Mutating a nanobody against cytochrome b5 from a Sphingobacteriaceae bacterium

Target, cytochrome b5: MSEVTLPKFSKNQLALRNGQDKPEIWVAYLGKIYDVTESRLWLNGKHYQHWAGQDLTEELAEAPHTDTVFSRLKLVGILS

Starting binder, a 112-residue nanobody: EVQLVESGGGLVQAGGSLRLSCVASGIILNLDFVAWYRQPPGNERDWVATIILGFVDPADSVKGRFTVSRDNAKNTLYLQMNSLEPEDTATYYCWDKFGRIWGQGTLVTVSS

Predicted complex (target, then binder):
Amino acid sequence: MSEVTLPKFSKNQLALRNGQDKPEIWVAYLGKIYDVTESRLWLNGKHYQHWAGQDLTEELAEAPHTDTVFSRLKLVGILS
Amino acid sequence: EVQLVESGGGLVQAGGSLRLSCVASGIILNLDFVAWYRQPPGNERDWVATIILGFVDPADSVKGRFTVSRDNAKNTLYLQMNSLEPEDTATYYCWDKFGRIWGQGTLVTVSS
């Protein structure tokens, strides 16, 4: 049931969820959008504009075991 | 110059604990997309854990024994290794996705 009813968001809608324009922090990976707002605690005092609200598919293409981590994140939508 | 430096390795008895550090130079390396690897003597490099935005996926062999934390003020990622076994003997490396660089490694030797 999880992916059948997921809303679709544009790149512009994704970009607003950067923790500054909107309070949420979202990222996209392989066409799916994840809510990583809880990462704010991990990020305390660090700069995150370079990835927040962004499609990270190409940037993470060579990162090991990325799919496994994303499978455990909160899925909130589909990037369209 | 952008660098990753691992430290905290040493000799420890089985069942003991060690805390490894991975320090990133410069503000560009935020340690948001990192992995720990280890290379046992005479063997290929093994994956230990991936950390993405604070979410950790440990390898099955270390799950429950190794945990990750960091100190943002020091731009340092820590690997806390508990209940160490002789099979954990290896040189431990951190790797950063944005810098696409490896550290020099820190040797951990676990004696029985």

The site was largely helical. The binder's CDR2 lay against the target's Val36, Trp51, Val69, Phe70 and Leu73, with CDR1 near the target's His47 and Trp51 and CDR3 near its Glu59 and Glu62. The binder's framework also took part, notably around the target's Trp42.

All structures and outcomes here were computed, with predicted complexes judged at their interface, and nothing was measured. Each candidate was compared with the parent sequence, meaning the best design up to that point. Mutations are always in the binder, and numbering runs sequentially along each chain, without an antibody scheme.

1. Leu53 to Asp changed a CDR2 residue that packed against the target's Val36 and Trp51, its backbone hydrogen bonding to Ser39. This was predicted to impair binding severely, and the mutation was dropped. No reliable binding pose emerged, probably because burying a carboxylate among nonpolar side chains costs it water without offering a countercharge.

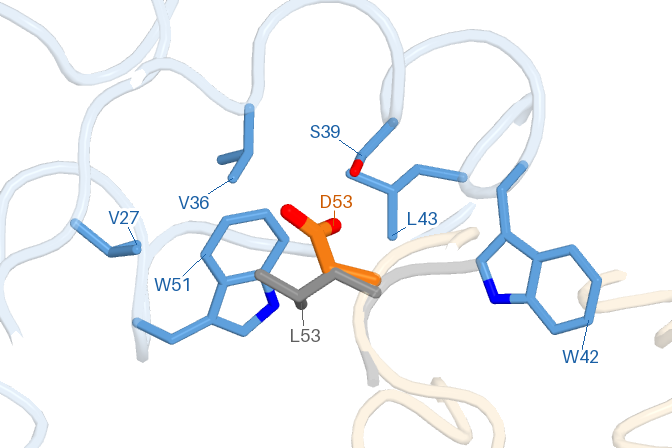
Leu53 to Asp, overlaid on the parent's pose near the target's Val36, Ser39 and Trp51, with the old side chain gray, the new one orange and target residues blue. Throughout, dashed lines are the polar contacts of just the one model drawn; a bond that most other predictions lack is treated as absent in the text.

2. Arg100 to Lys, in CDR3, replaced a side chain that formed a salt bridge with the target's Glu62. Computed binding went up, and this became the parent sequence. The lysine only grazed the target's Glu58, Glu59 and Glu62. The binder's Phe98 gained contact with the target's Trp51, while binder Asp57 lost its salt bridge to target Arg72. These contacts did not clearly explain the gain.

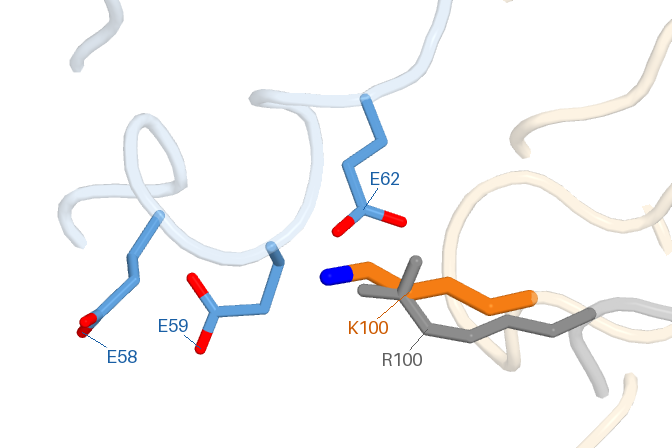
Arg100 to Lys beside the target's Glu58, Glu59 and Glu62.

3. Asn30 to Ser shortened a CDR1 residue that lay against the target's Lys46 and hydrogen bonded to the backbone of His47. The candidate was predicted to impair binding and was set aside. Serine hardly reached the target's His47 and His50, suggesting it was too short to hold this edge of the site.

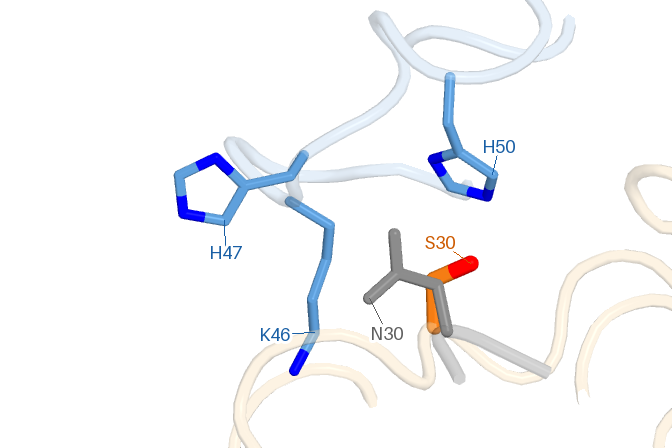
Asn30 to Ser near the target's Lys46, His47 and His50.

4. Leu53 to Phe put an aromatic ring where leucine had met the target's Val36 and Trp51. Computed binding went down, so leucine stayed. The ring touched the target's Val27, Trp51 and Leu56 and kept the backbone bond to Ser39, but Val36 was lost, as was the contact between binder Ile52 and target Phe70. In these surroundings, the ring may have fitted only at its neighbor's expense.

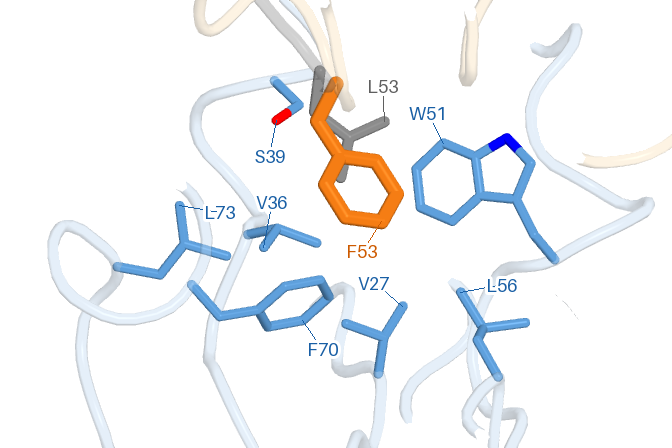
Leu53 to Phe among the target's Val27, Val36, Trp51, Leu56 and Phe70.

5. Leu31 to Trp and Asp32 to Tyr came together in CDR1. The leucine had brushed the target's Trp42, and the aspartate had hydrogen bonded to its Trp51. The pair was predicted to impair binding, and neither was kept. Trp31 made a backbone bond to the target's Trp42, while Tyr32 packed against target Leu43 and Trp51 and bonded to the His47 backbone. However, the hydrogen bond to Trp51 vanished and binder Asn30 and Phe33 lost contacts, so the added bulk may have disturbed the loop.

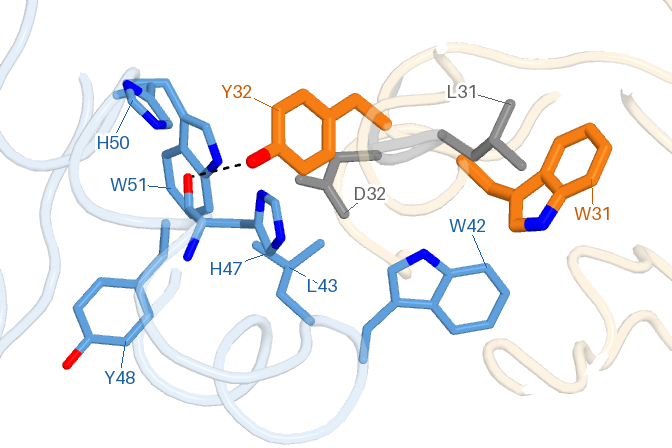
Leu31 to Trp and Asp32 to Tyr near the target's Trp42, Leu43, His47 and Trp51.

6. Leu31 to Ile was combined with Leu53 to Gln, changing both the light contact with the target's Trp42 and the packing against its Val36 and Trp51. Computed binding fell sharply, and the parent sequence stood. The complex could not be modelled with confidence. A polar group at 53 was the likelier cause, given the aspartate result, although the mutations were not separated.

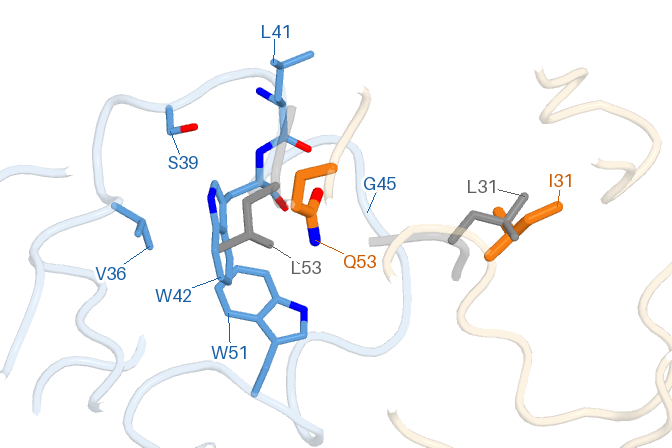
Leu31 to Ile and Leu53 to Gln, with the target's Val36, Ser39, Trp42 and Trp51.

7. Asp32 to Asn removed the charge from the side chain that hydrogen bonded to the target's Trp51. It was predicted to impair binding and was discarded. Asparagine made only faint contacts with the target's Trp42, Leu43, His47 and Trp51, and several binder contacts with target Lys46 disappeared. A carboxylate probably accepted the indole NH's hydrogen bond better than an amide could.

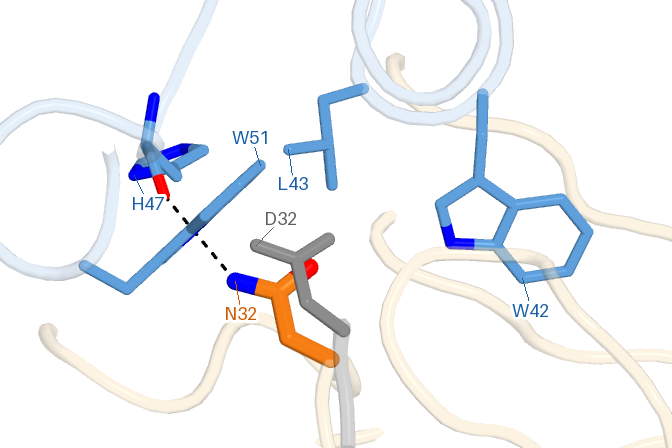
Asp32 to Asn near the target's Leu43, His47 and Trp51.

8. Phe33 to His in CDR1 was paired with Thr50 to Phe in CDR2. The phenylalanine had packed against the target's Trp51, Leu56 and Leu60, and the threonine against its Val69. Computed binding dropped steeply, and both were rejected. With no trustworthy pose, the cause stayed uncertain: histidine may have been too polar for that patch, the new ring too large for position 50, or both.

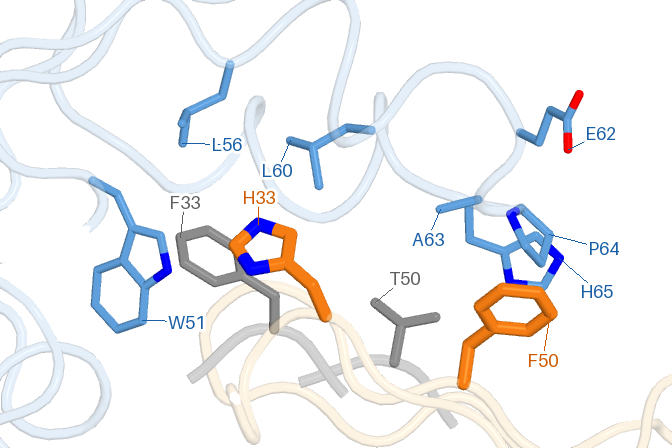
Phe33 to His and Thr50 to Phe, with the target's Trp51, Leu56, Leu60 and Pro64.

9. Asn30 to Asp, Leu53 to Phe and Lys97 to Val spanned the three CDRs. Asn30 had touched the target's Lys46 and His47, and Leu53 its Val36 and Trp51. Lys97 had lain against target Ala63 and hydrogen bonded to Thr66 and the Pro64 backbone. Computed binding was essentially unchanged, so the parent sequence remained. Asp30 bonded to the target's His50, Phe53 added target Val27, Leu56 and Phe70, and Val97 packed against target Leu60 and Ala63. Since Phe53 alone had done worse, one or both companions apparently compensated.

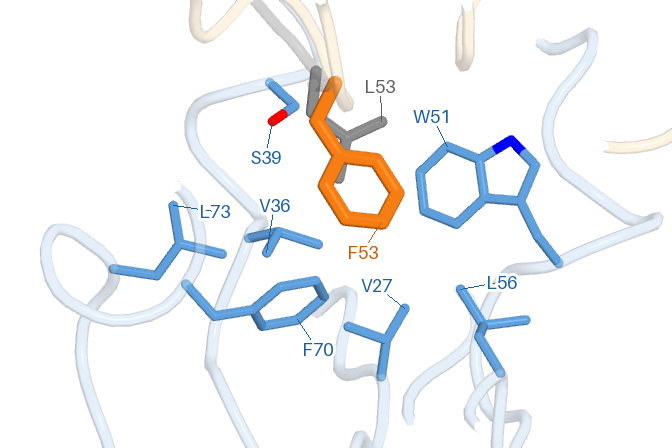
Leu53 to Phe in this candidate, among the target's Val27, Val36, Trp51, Leu56 and Phe70.

10. Ile52 to Leu and Asp57 to Val, both in CDR2, were joined by Lys97 to Val. Ile52 had contacted the target's Thr66, Val69 and Phe70, Asp57 its Thr68, and Lys97 its Ala63, Pro64 and Thr66. The set was predicted to improve binding, and all three entered the parent sequence. Leu52 kept the target's Thr66 and Val69 but left Phe70, Val57 met target His65 and Thr68, and Val97 met target Leu60 and Ala63. Replacing charges with compact nonpolar groups plausibly suited these surfaces, though no single mutation could be credited.

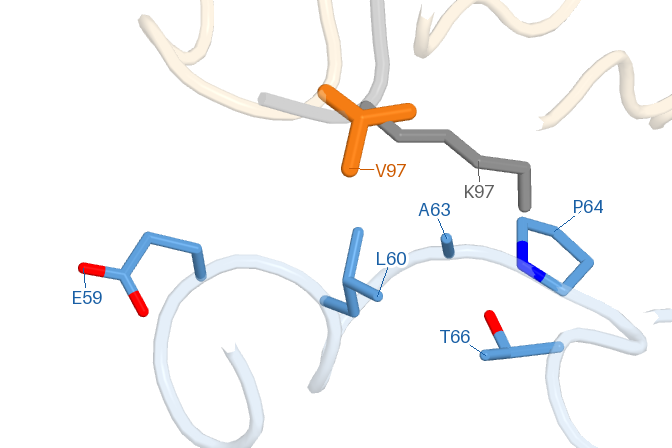
Lys97 to Val near the target's Leu60, Ala63, Pro64 and Thr66.

11. Val56 to Thr altered a CDR2 residue whose backbone hydrogen bonded to the target's Arg72. Computed binding held about level, and valine was retained. Threonine only skimmed that arginine. The two side chains have similar shapes, and neither seemed to contribute much to the interface.

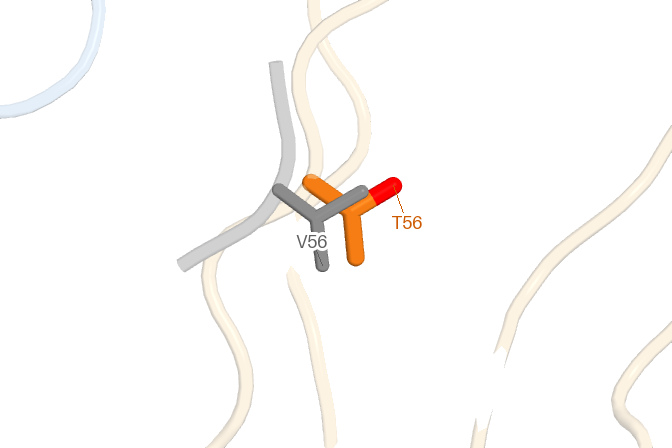
Val56 to Thr, with no target residue close enough to be drawn.

12. Leu53 to Phe was made on the parent sequence that now carried Leu52, Val57 and Val97. The leucine at 53 still contacted the target's Val36, Trp51 and Ser39. Here the mutation was predicted to improve binding, and it was carried forward. The ring lost the backbone bond to the target's Ser39 but packed against its Val27, Val36, Trp51, Leu56, Phe70 and Leu73. Perhaps Leu52 had freed space beside target Phe70, or Val97 had helped the binder settle. Either way, the same mutation had fared differently in candidate 4, so its value depended on the rest of the binder.

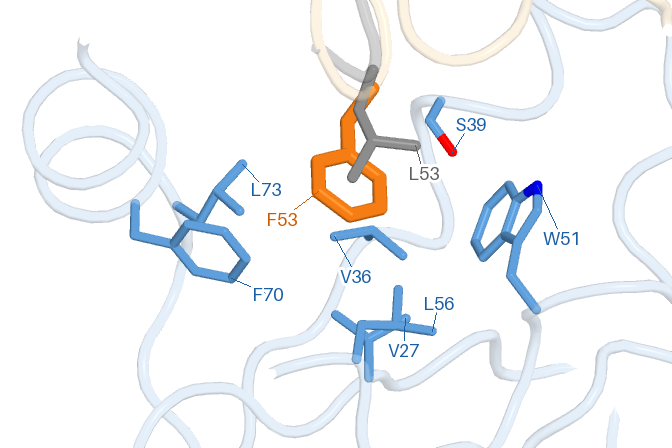
Leu53 to Phe among the target's Val27, Val36, Trp51, Leu56, Phe70 and Leu73.

13. Phe33 to Ala was combined with Val97 to Leu and Phe98 to Thr. Phe33 had covered the target's Trp51, Leu56 and Leu60, Val97 its Leu60 and Ala63, and Phe98 its His50, Trp51 and Glu59. Computed binding went down, and none was adopted. The binder shifted, with Ala33 meeting the target's Tyr48 and Trp51, Leu97 also reaching that tryptophan, and Thr98 hydrogen bonding to target His50 and Trp51. Removing two rings may have left a gap that the new contacts could not make up for.

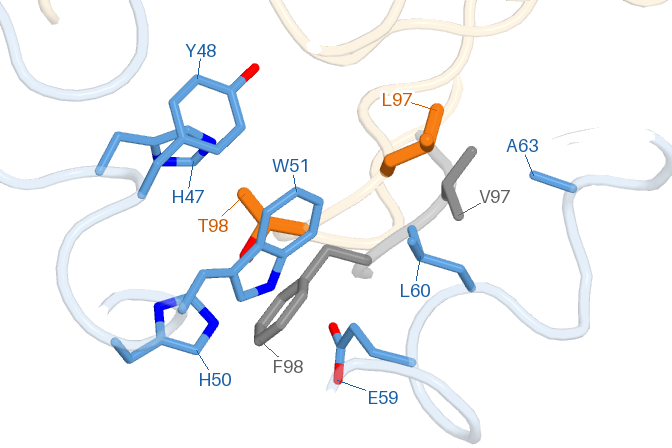
Val97 to Leu and Phe98 to Thr near the target's His50, Trp51, Leu60 and Ala63.

14. Leu52 to Phe enlarged the side chain resting on the target's Thr66 and Val69. A large drop in computed binding followed, and leucine stayed. The ring additionally reached the target's Leu60 and Ala63, but binder Phe53 lost target Leu56 and binder Lys100 lost target Glu62. Crowding was a likely cause, despite the wider contact at 52 itself.

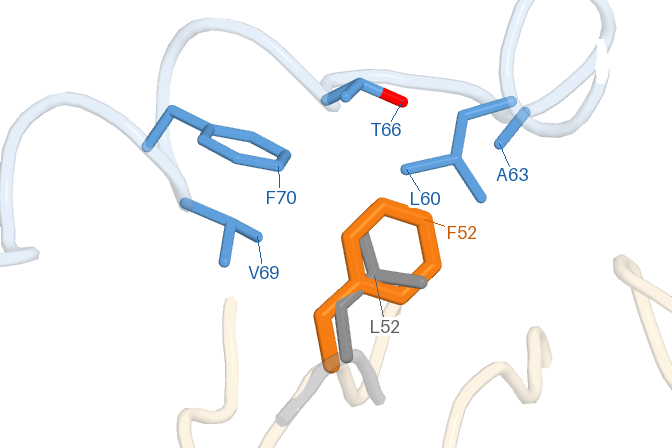
Leu52 to Phe near the target's Leu60, Ala63, Thr66 and Val69.

15. Asn30 to Tyr changed a residue that by then packed only against the target's His47. It made no appreciable difference to computed binding and was not kept. Tyrosine touched the same histidine. Taken with the serine result, this suggested that the position needed enough reach but gained little from further bulk.

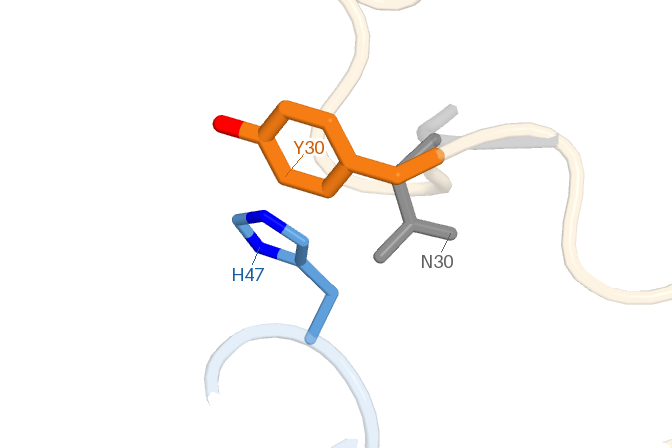
Asn30 to Tyr beside the target's His47.

16. Ile27 to Leu swapped isomers at a CDR1 position that just grazed the target's His47. Computed binding was about the same, leaving the parent sequence in place. Leucine made no lasting target contact, consistent with a position that lay mostly outside the interface.

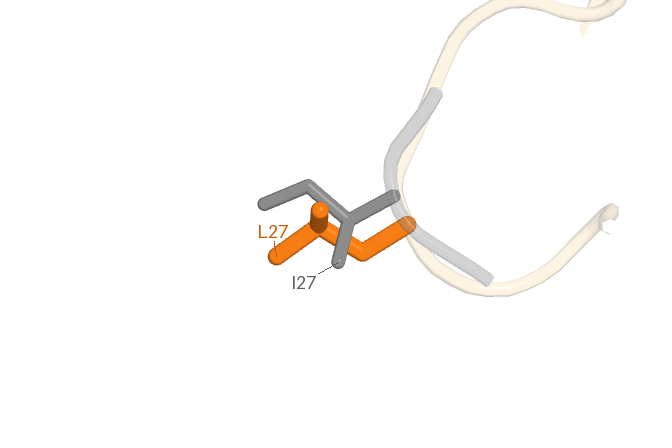
Ile27 to Leu, with no target residue near enough to be shown.

17. Leu52 to Tyr placed a phenol where leucine packed against the target's Thr66 and Val69. This was predicted to impair binding greatly and was rejected. Tyrosine added the target's Ala63 and Pro64 and bonded to the Pro64 backbone, but binder Thr50 lost its own bond to that backbone. Binder Phe33 also lost target Leu56. As with phenylalanine, the ring seemed too bulky for the space.

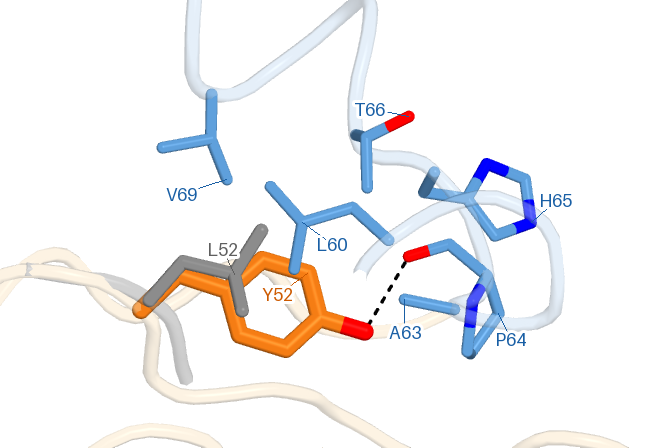
Leu52 to Tyr near the target's Ala63, Pro64, Thr66 and Val69.

18. Leu31 to His changed a CDR1 residue that had no persistent target contact in this parent sequence. Computed binding declined, so the mutation was left behind. His31 gained a backbone hydrogen bond to the target's Trp42, which did not account for the loss. Leucine may have helped shape the binder's own loop.

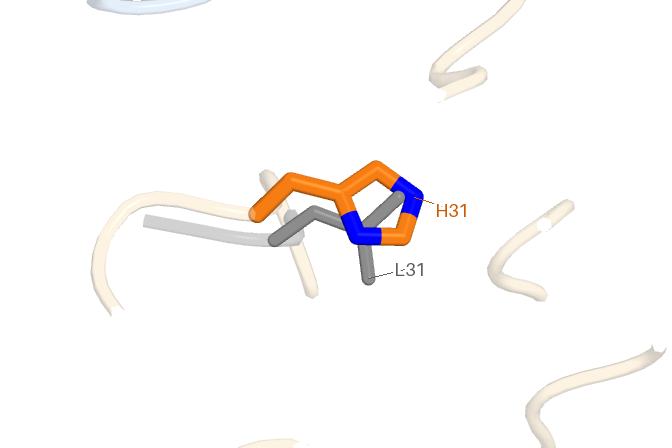
Leu31 to His, with no target residue within drawing range.

19. Phe55 to Leu in CDR2 was paired with Phe98 to Leu in CDR3. Phe55 had lain against the target's Arg72 and Leu73, and Phe98 against its His50, Trp51 and Glu59. Together they were predicted to improve binding, and both were kept. Leu55 packed against the target's Val69 and Leu73, while Leu98 retained only target Glu59. Smaller nonpolar side chains may have let the central residues seat better, but the contacts did not settle the reason or which mutation mattered.

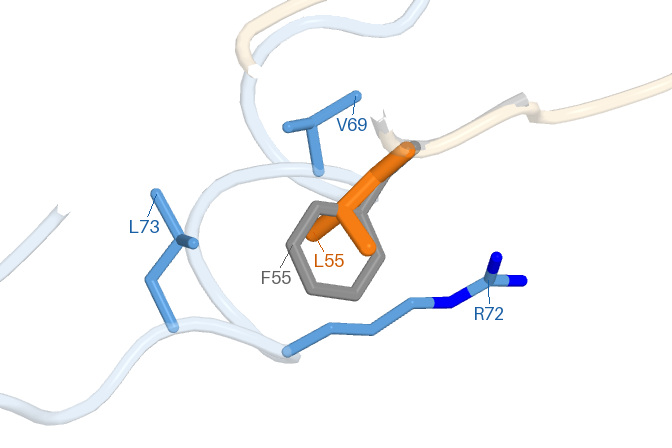
Phe55 to Leu near the target's Val69, Arg72 and Leu73.

Candidate 19 was the best design overall, with a confidently modelled interface and far better predicted binding than the start. It carried Ile52 to Leu, Leu53 to Phe, Phe55 to Leu, Asp57 to Val, Lys97 to Val, Phe98 to Leu and Arg100 to Lys.

Final sequence: EVQLVESGGGLVQAGGSLRLSCVASGIILNLDFVAWYRQPPGNERDWVATILFGLVVPADSVKGRFTVSRDNAKNTLYLQMNSLEPEDTATYYCWDVLGKIWGQGTLVTVSS

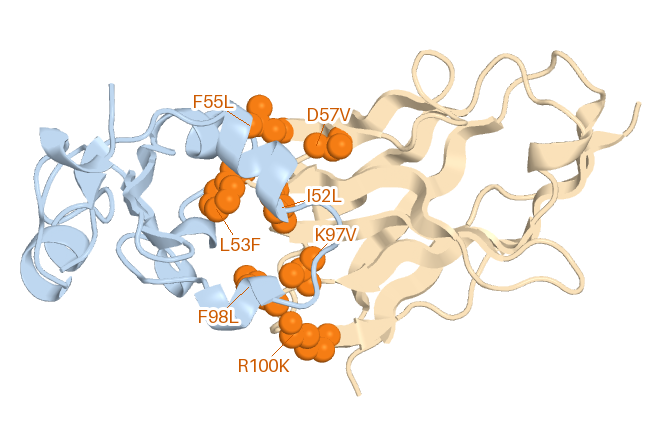
The final complex, with the target pale blue, the binder pale orange and side chains that differ from the start shown as orange spheres.

The predictions favored a nonpolar center with carefully matched sizes. Binder position 53 needed a hydrophobic side chain in the pocket around the target's Val36, Trp51 and Phe70, with phenylalanine preferred only once other positions had changed. Binder Phe33 covered the target's Trp51, Leu56 and Leu60, and both candidates that replaced it did worse, though each carried other mutations. Position 52 favored an aliphatic residue against the target's Thr66 and Val69. Leucine at binder positions 55 and 98 and valine at 57 and 97 suited the surrounding surface, on the evidence of combined mutations.

Around that center, the predictions favored binder Asp32 bonded to the target's Trp51, Leu31 left in place, more reach than serine at 30, and lysine over arginine at 100 beside the target's glutamates. Framework contacts with the target's Trp42 and Pro64 completed the interface. The clearest things to avoid were charged or polar side chains at binder position 53 and aromatic rings at 52, along with any assumption that extra contacts alone would raise predicted binding.